# Side-chain swaps in a minibinder for ribonuclease VapC

A phenylalanine on a helix of ribonuclease VapC marks the site considered here, a surface that mixes nonpolar side chains, charged residues and loops. The binder is a helical miniprotein of 74 residues. Each complex is a computed model, and each binding outcome is a prediction drawn from it, not a measurement.

Target sequence: MIVLDTSALVTFLVGADALAEKVRTVSIGERLAAPHAVDLERASTLRGLVLGGKLPADEARRALDLLGIVKLRRYDHVPLLPRIWELRHNMGPYGAAYVALAESLDADLVTLDSKIARIPGLGCTVRDLRE

Starting binder: MSEEEKKLLEKAEKFVKTEDGKIAVDYALSRVKYLRKKMKEKRKKNGGSEEEDEKQLPRFMLSHLIALGDMNNN

A model of the two together, with the target as the first chain:
Amino acid sequence: MIVLDTSALVTFLVGADALAEKVRTVSIGERLAAPHAVDLERASTLRGLVLGGKLPADEARRALDLLGIVKLRRYDHVPLLPRIWELRHNMGPYGAAYVALAESLDADLVTLDSKIARIPGLGCTVRDLRE
Amino acid sequence: MSEEEKKLLEKAEKFVKTEDGKIAVDYALSRVKYLRKKMKEKRKKNGGSEEEDEKQLPRFMLSHLIALGDMNNN
Repeated sequence: MIVLDTSALVTFLVGADALAEKVRTVSIGERLAAPHAVDLERASTLRGLVLGGKLPADEARRALDLLGIVKLRRYDHVPLLPRIWELRHNMGPYGAAYVALAESLDADLVTLDSKIARIPGLGCTVRDLRE
Repeated sequence: MSEEEKKLLEKAEKFVKTEDGKIAVDYALSRVKYLRKKMKEKRKKNGGSEEEDEKQLPRFMLSHLIALGDMNNN
């Protein structure tokens, strides 16, 4: 089981380069876990791209439909809140939810954000695929 | 082709026939159309090879559907 953070999940869904192939390859043989907030976070990101003129609205809708059928095991974030709060000085709550989930599941956190890999004291293995 | 790659391809072939697989194929085809357009625009601005760009699209399709097929067989 692995946790893809927002950067890795977006790349998994829409990426067409070698980095996207790496993310998809890492996912082979794994169950994907995410906090429930992933769905609203994805919708918010896609909304921003559409309103910013960076993505056609029909493409964004198809990406939402795809997110709905991707086999993610979703977890409640309420049990994660104490750990999310501990991380408040190093990352925002959405990012911290992915870290806290990976820690609680004893799962690797897959990321494309090298800043996460540099945070000390994380209780999970961070796999920075951009490196 | 390795035995692992053959198994992954078989999973993808089975997956694309499911209701969820049809949604994934529809997305991937729409995405390929968009990517081809964006790659053409980038080539006009920055140069590059149409042949190399066009190789990326089947790789995207295969990579995408293999990963979803493997994941959705759990």

Every mutant is made from the template, the best design so far, and compared with it. Swaps always refer to binder positions.

## E4K/S30D

What follows from reversing a charge in helix 1 and adding an acid to helix 2?

Result: E4K/S30D reduces predicted binding, so the starting design remains the template. Position 4 has no lasting contact with the target in either form. Binder S30 hydrogen-bonds to target E59 and R62, whereas D30 forms a salt bridge with R62. Binder D26 loses its own bridge to that arginine, and binder R31 gains one to target E59. The effects of the swaps cannot be separated.

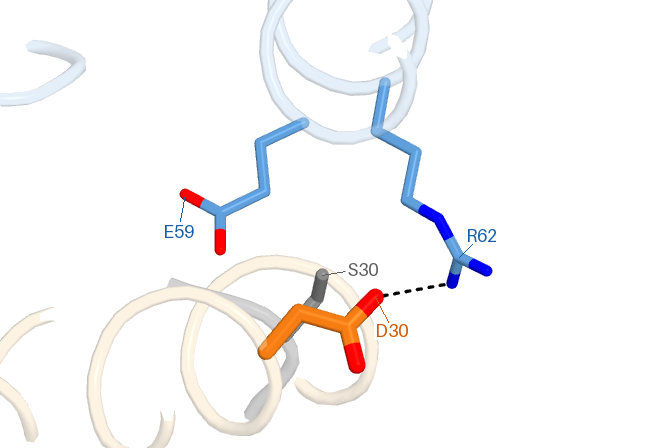
S30D, with the old side chain in gray, the new one in orange, and target E59 and R62 in blue. Only one of the repeated predictions is pictured each time, with dashes for its possible hydrogen bonds; the text counts only contacts that most of the models share.

## Q56R/A67Y

How does helix 3 respond to an arginine and a tyrosine?

Result: Q56R/A67Y is predicted to bind far more weakly. In the template, Q56 grazes target A16, and A67 rests against target F12 and R24. The mutant cannot be placed reliably on the target. Tyrosine may be too bulky for the alanine's space, but Q56R could also contribute.

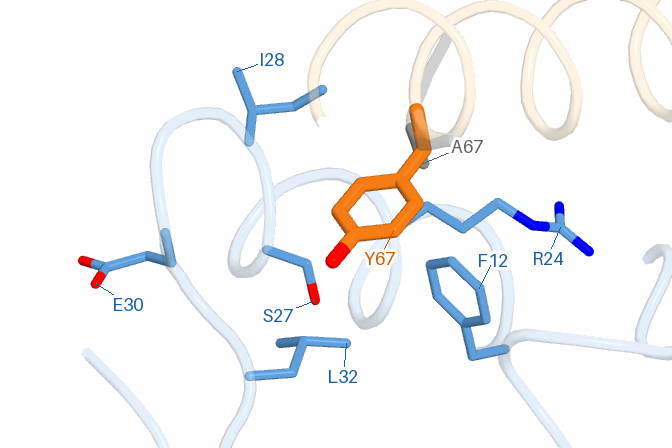
A67Y among target F12, R24, S27, I28, E30 and L32.

## S63K

What does lysine do in place of this helix 3 serine?

Result: The predicted effect of S63K is negative. Serine's hydrogen bond to target R24 gives way to a salt bridge with target E21. Binder F60 also loses its packing against target R24, and binder Y34 its bond to the target K54 backbone. The longer side chain may disturb more than its new charge pair repays.

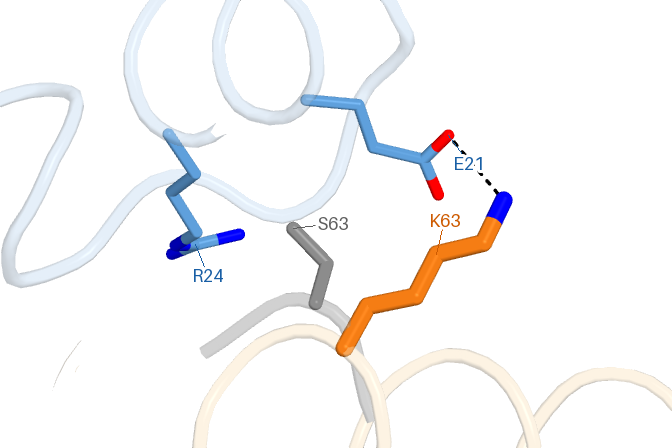
S63K beside target E21 and R24.

## R31I

What if a helix 2 arginine becomes a branched, nonpolar residue?

Result: R31I comes out behind in the prediction. Arginine lies against target V14 and hydrogen-bonds to its backbone. Isoleucine, whose side chain cannot make that bond, touches target E59 instead. New hydrogen bonds from binder N72 and N74 apparently do not compensate.

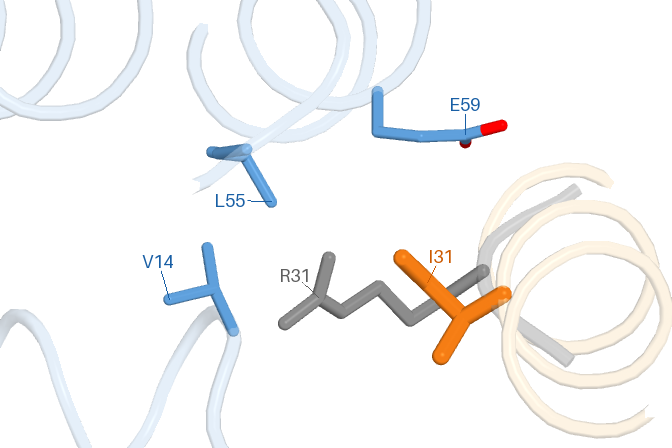
R31I with target V14, L55 and E59.

## S30D/M71Q

How does aspartate in helix 2 fare alongside glutamine near the end of helix 3?

Result: S30D/M71Q improves predicted binding and becomes the template. Glutamine keeps methionine's packing against target F12, L32 and V70 while adding hydrogen bonds to the backbone of target S27, E30 and K71, the last through its own backbone. Binder D30 again pairs with target R62, and binder R31 with target E59. An amide plausibly suits this border between nonpolar side chains and accessible backbone, although neither swap is tested alone.

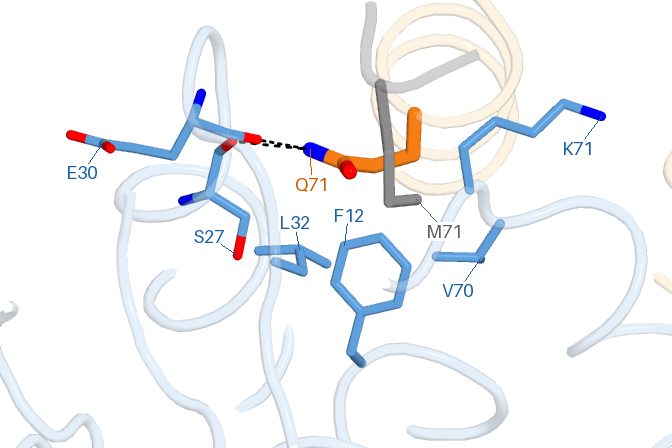
M71Q among target F12, S27, E30, L32, V70 and K71.

## S63R

What happens with arginine at position 63 of helix 3?

Result: S63R is predicted to impair binding. Serine only brushes target E21 and R24 in this template, while arginine forms a salt bridge with E21. Elsewhere, binder L68 loses contact with target I69. As with lysine, reaching the glutamate seems not to offset the cost of a long side chain.

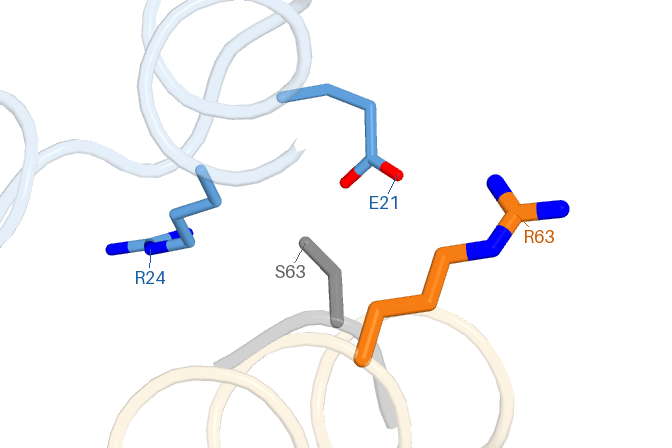
S63R beside target E21 and R24.

## N72A

What comes of trimming an asparagine at the end of helix 3?

Result: N72A comes out ahead in the prediction and is carried forward. Asparagine touches target I69 and hydrogen-bonds to its backbone, whereas alanine hardly reaches target I69 or K71. The contacts do not explain the gain, though alanine's preference for helices might.

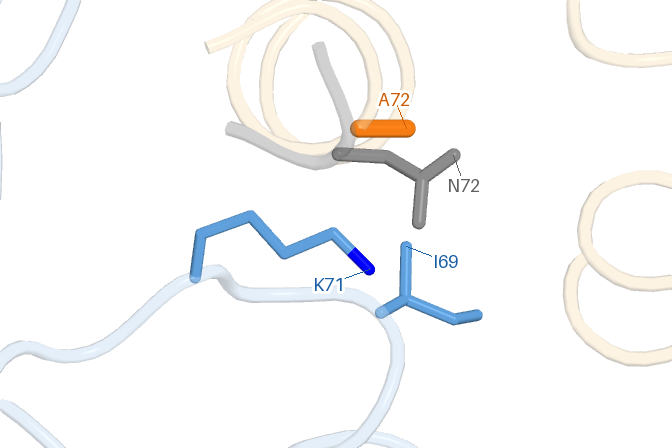
N72A near target I69 and K71.

## Y34F

What is the effect of removing this helix 2 tyrosine's hydroxyl?

Result: With Y34F, predicted binding is essentially unchanged, and the template keeps tyrosine. The hydrogen bonds to the backbone of target G53 and K54 disappear, but the ring still lies along target K54, L55 and P56. This suggests that the hydroxyl adds little.

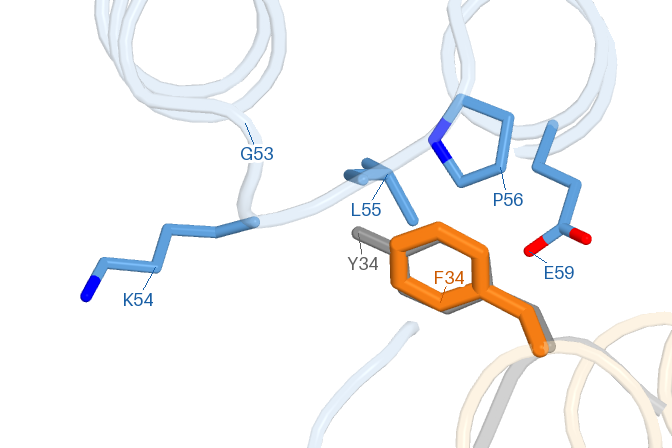
Y34F with target G53, K54, L55, P56 and E59.

## S63E

How does a negative charge fare at position 63 of helix 3?

Result: Predicted binding is reduced by S63E. Glutamate replaces serine's hydrogen bond to target R24 with a salt bridge, but it also lies against the like-charged target E21, and binder F60 loses contact with target G15. Since long side chains of either charge fall behind, serine's small size is probably what suits this spot.

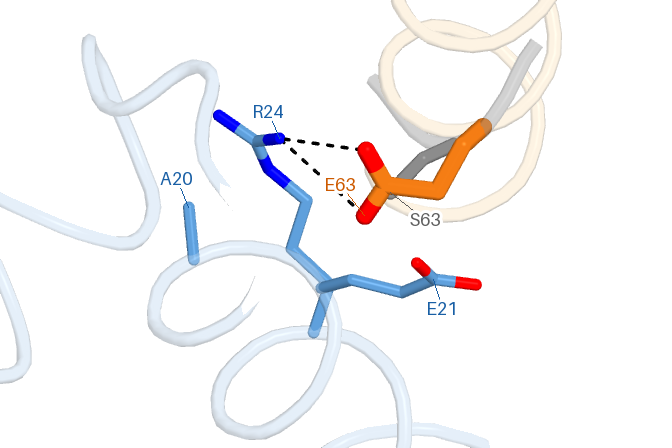
S63E beside target A20, E21 and R24.

## D20P/Q71M

What if proline enters helix 2 and methionine returns to helix 3?

Result: The predicted effect of D20P/Q71M is strongly negative. Proline touches target I69, as aspartate does. Methionine packs against target F12, L32 and V70 but gives up glutamine's bonds to the backbone of target S27 and E30. That loss, strain from proline in a helix, or both could be responsible.

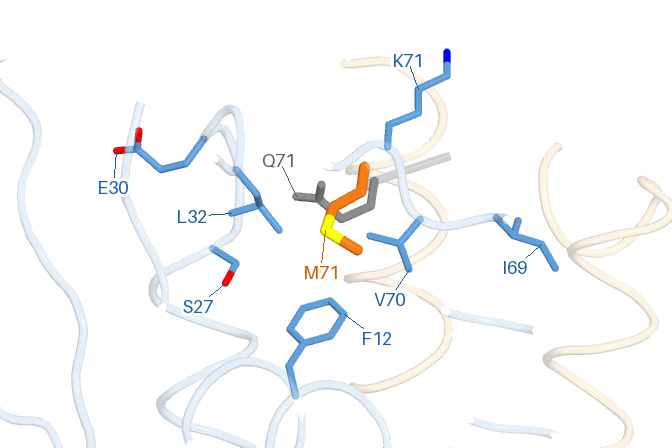
Q71M among target F12, S27, E30, L32, I69, V70 and K71.

## Y27F

How does phenylalanine compare with tyrosine at position 27 of helix 2?

Result: Y27F is predicted to bind more tightly and becomes the template. The ring keeps its contacts with target E59, R62 and L66 and adds target A63. Tyrosine bonds to the target L13 backbone in the starting design, but that bond is already absent before this swap. Removing a hydroxyl with no target partner may let the ring settle more closely.

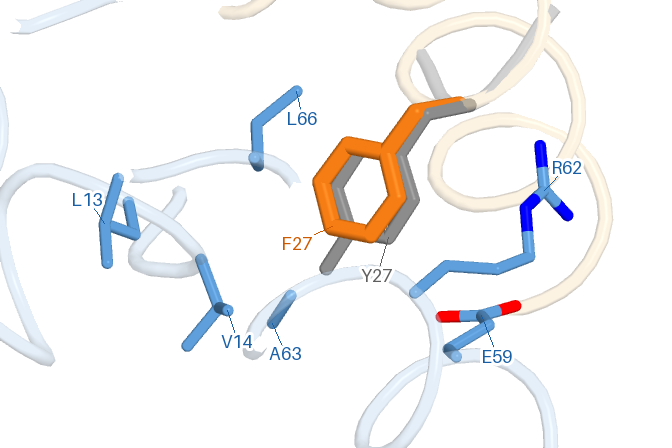
Y27F with target L13, V14, E59, R62, A63 and L66.

## D20M

What does methionine do in place of this helix 2 acid?

Result: D20M is predicted to bind more weakly. Both side chains touch target I69, so the greasier one finds no new partner, while binder L68 loses contact with target L66. The local contacts offer little explanation, but aspartate may help stabilize the beginning of its helix.

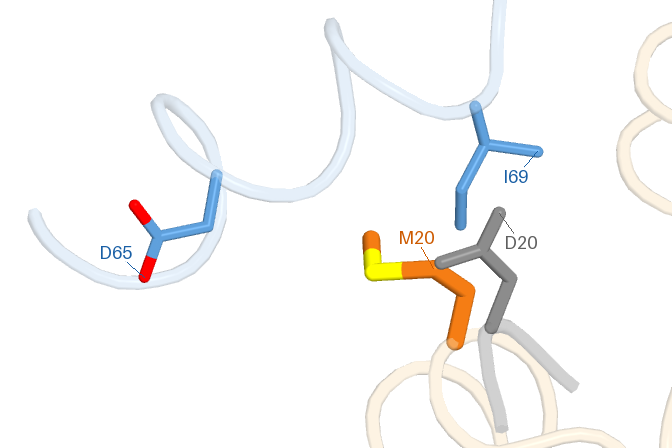
D20M near target D65 and I69.

## L68I

What happens when a helix 3 leucine is exchanged for its isomer?

Result: L68I falls behind the template in the prediction. Leucine packs against target L66 and I69, whereas isoleucine meets target F12 and L66. Binder S63 loses its bond to target R24, and binder D30 comes close to the like-charged target D58. Branching nearer the backbone may shift how the binder sits.

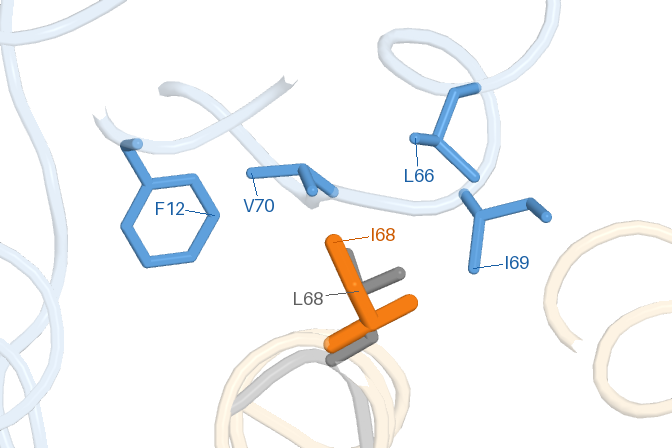
L68I among target F12, L66, I69 and V70.

## A24Q

What follows from lengthening a helix 2 alanine to glutamine?

Result: A24Q is predicted to impair binding severely. Alanine only skims target L66 and I69, while glutamine presses against both. Binder F27 loses target A63, binder L68 loses target L66, and the backbone of binder D26 no longer bonds to target R62. A larger, polar side chain probably crowds this nonpolar patch.

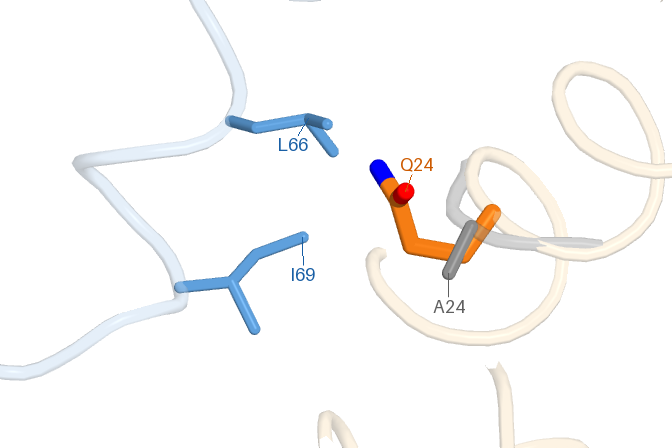
A24Q beside target L66 and I69.

## Y34I

How does isoleucine compare with tyrosine at position 34 of helix 2?

Result: Predicted binding is greatly reduced by Y34I. Tyrosine covers target K54, L55 and P56 and bonds to the target G53 backbone, but isoleucine makes only glancing contact with target P56 and E59. Binder R31 also loses packing. Because phenylalanine is tolerated here, the aromatic ring appears to be what matters.

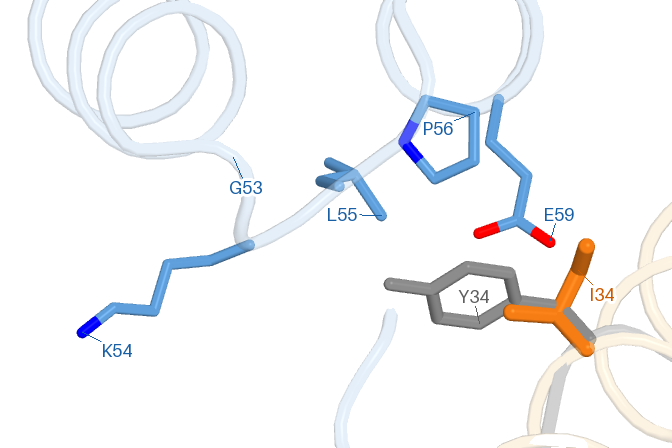
Y34I with target G53, K54, L55, P56 and E59.

## A67D

What if this helix 3 alanine becomes an aspartate?

Result: A67D comes out far behind in the prediction. Alanine's methyl group nestles against target F12 and R24, while the mutant yields no dependable bound arrangement. Despite the nearby arginine, the space probably suits a small nonpolar residue, which would also fit the Q56R/A67Y outcome.

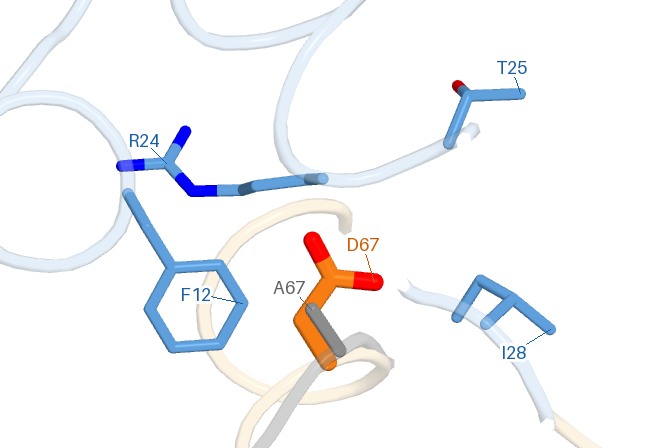
A67D among target F12, R24, T25 and I28.

## The resulting design

The best design overall carries Y27F/S30D/M71Q/N72A. It is predicted to bind far more tightly than the starting binder, and its interface is modelled with confidence.

Final binder: MSEEEKKLLEKAEKFVKTEDGKIAVDFALDRVKYLRKKMKEKRKKNGGSEEEDEKQLPRFMLSHLIALGDQANN

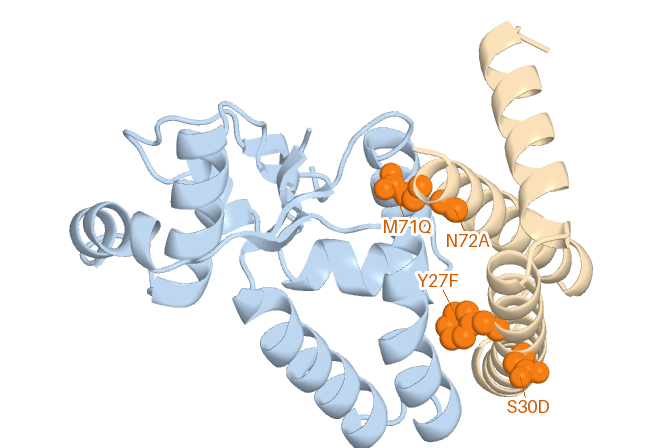
The final complex, with the target in pale blue, the binder in pale orange, and side chains that differ from the start as orange spheres.

## What this target wants from a binder

Binder helices 2 and 3 carry most of the modelled interface. On helix 2, the predictions favor phenylalanine at 27 against target A63 and L66, arginine at 31 to reach target E59 and the V14 backbone, and an aromatic ring at 34 along the target's K54 to P56 loop. Aspartate is preferred to methionine at 20.

On helix 3, they favor a small polar serine at 63 beside target R24, leucine at 68 against target L66 and I69, and alanine at 72. Glutamine at 71, which combines packing with bonds to the target backbone, is favored jointly with aspartate at 30, which pairs with target R62.

The predictions also favor keeping alanine at 24 and 67, where room appears scarce. They argue against larger or polar residues at those positions, long charged side chains at 63 even when they form salt bridges, and isoleucine at 31, 34 or 68.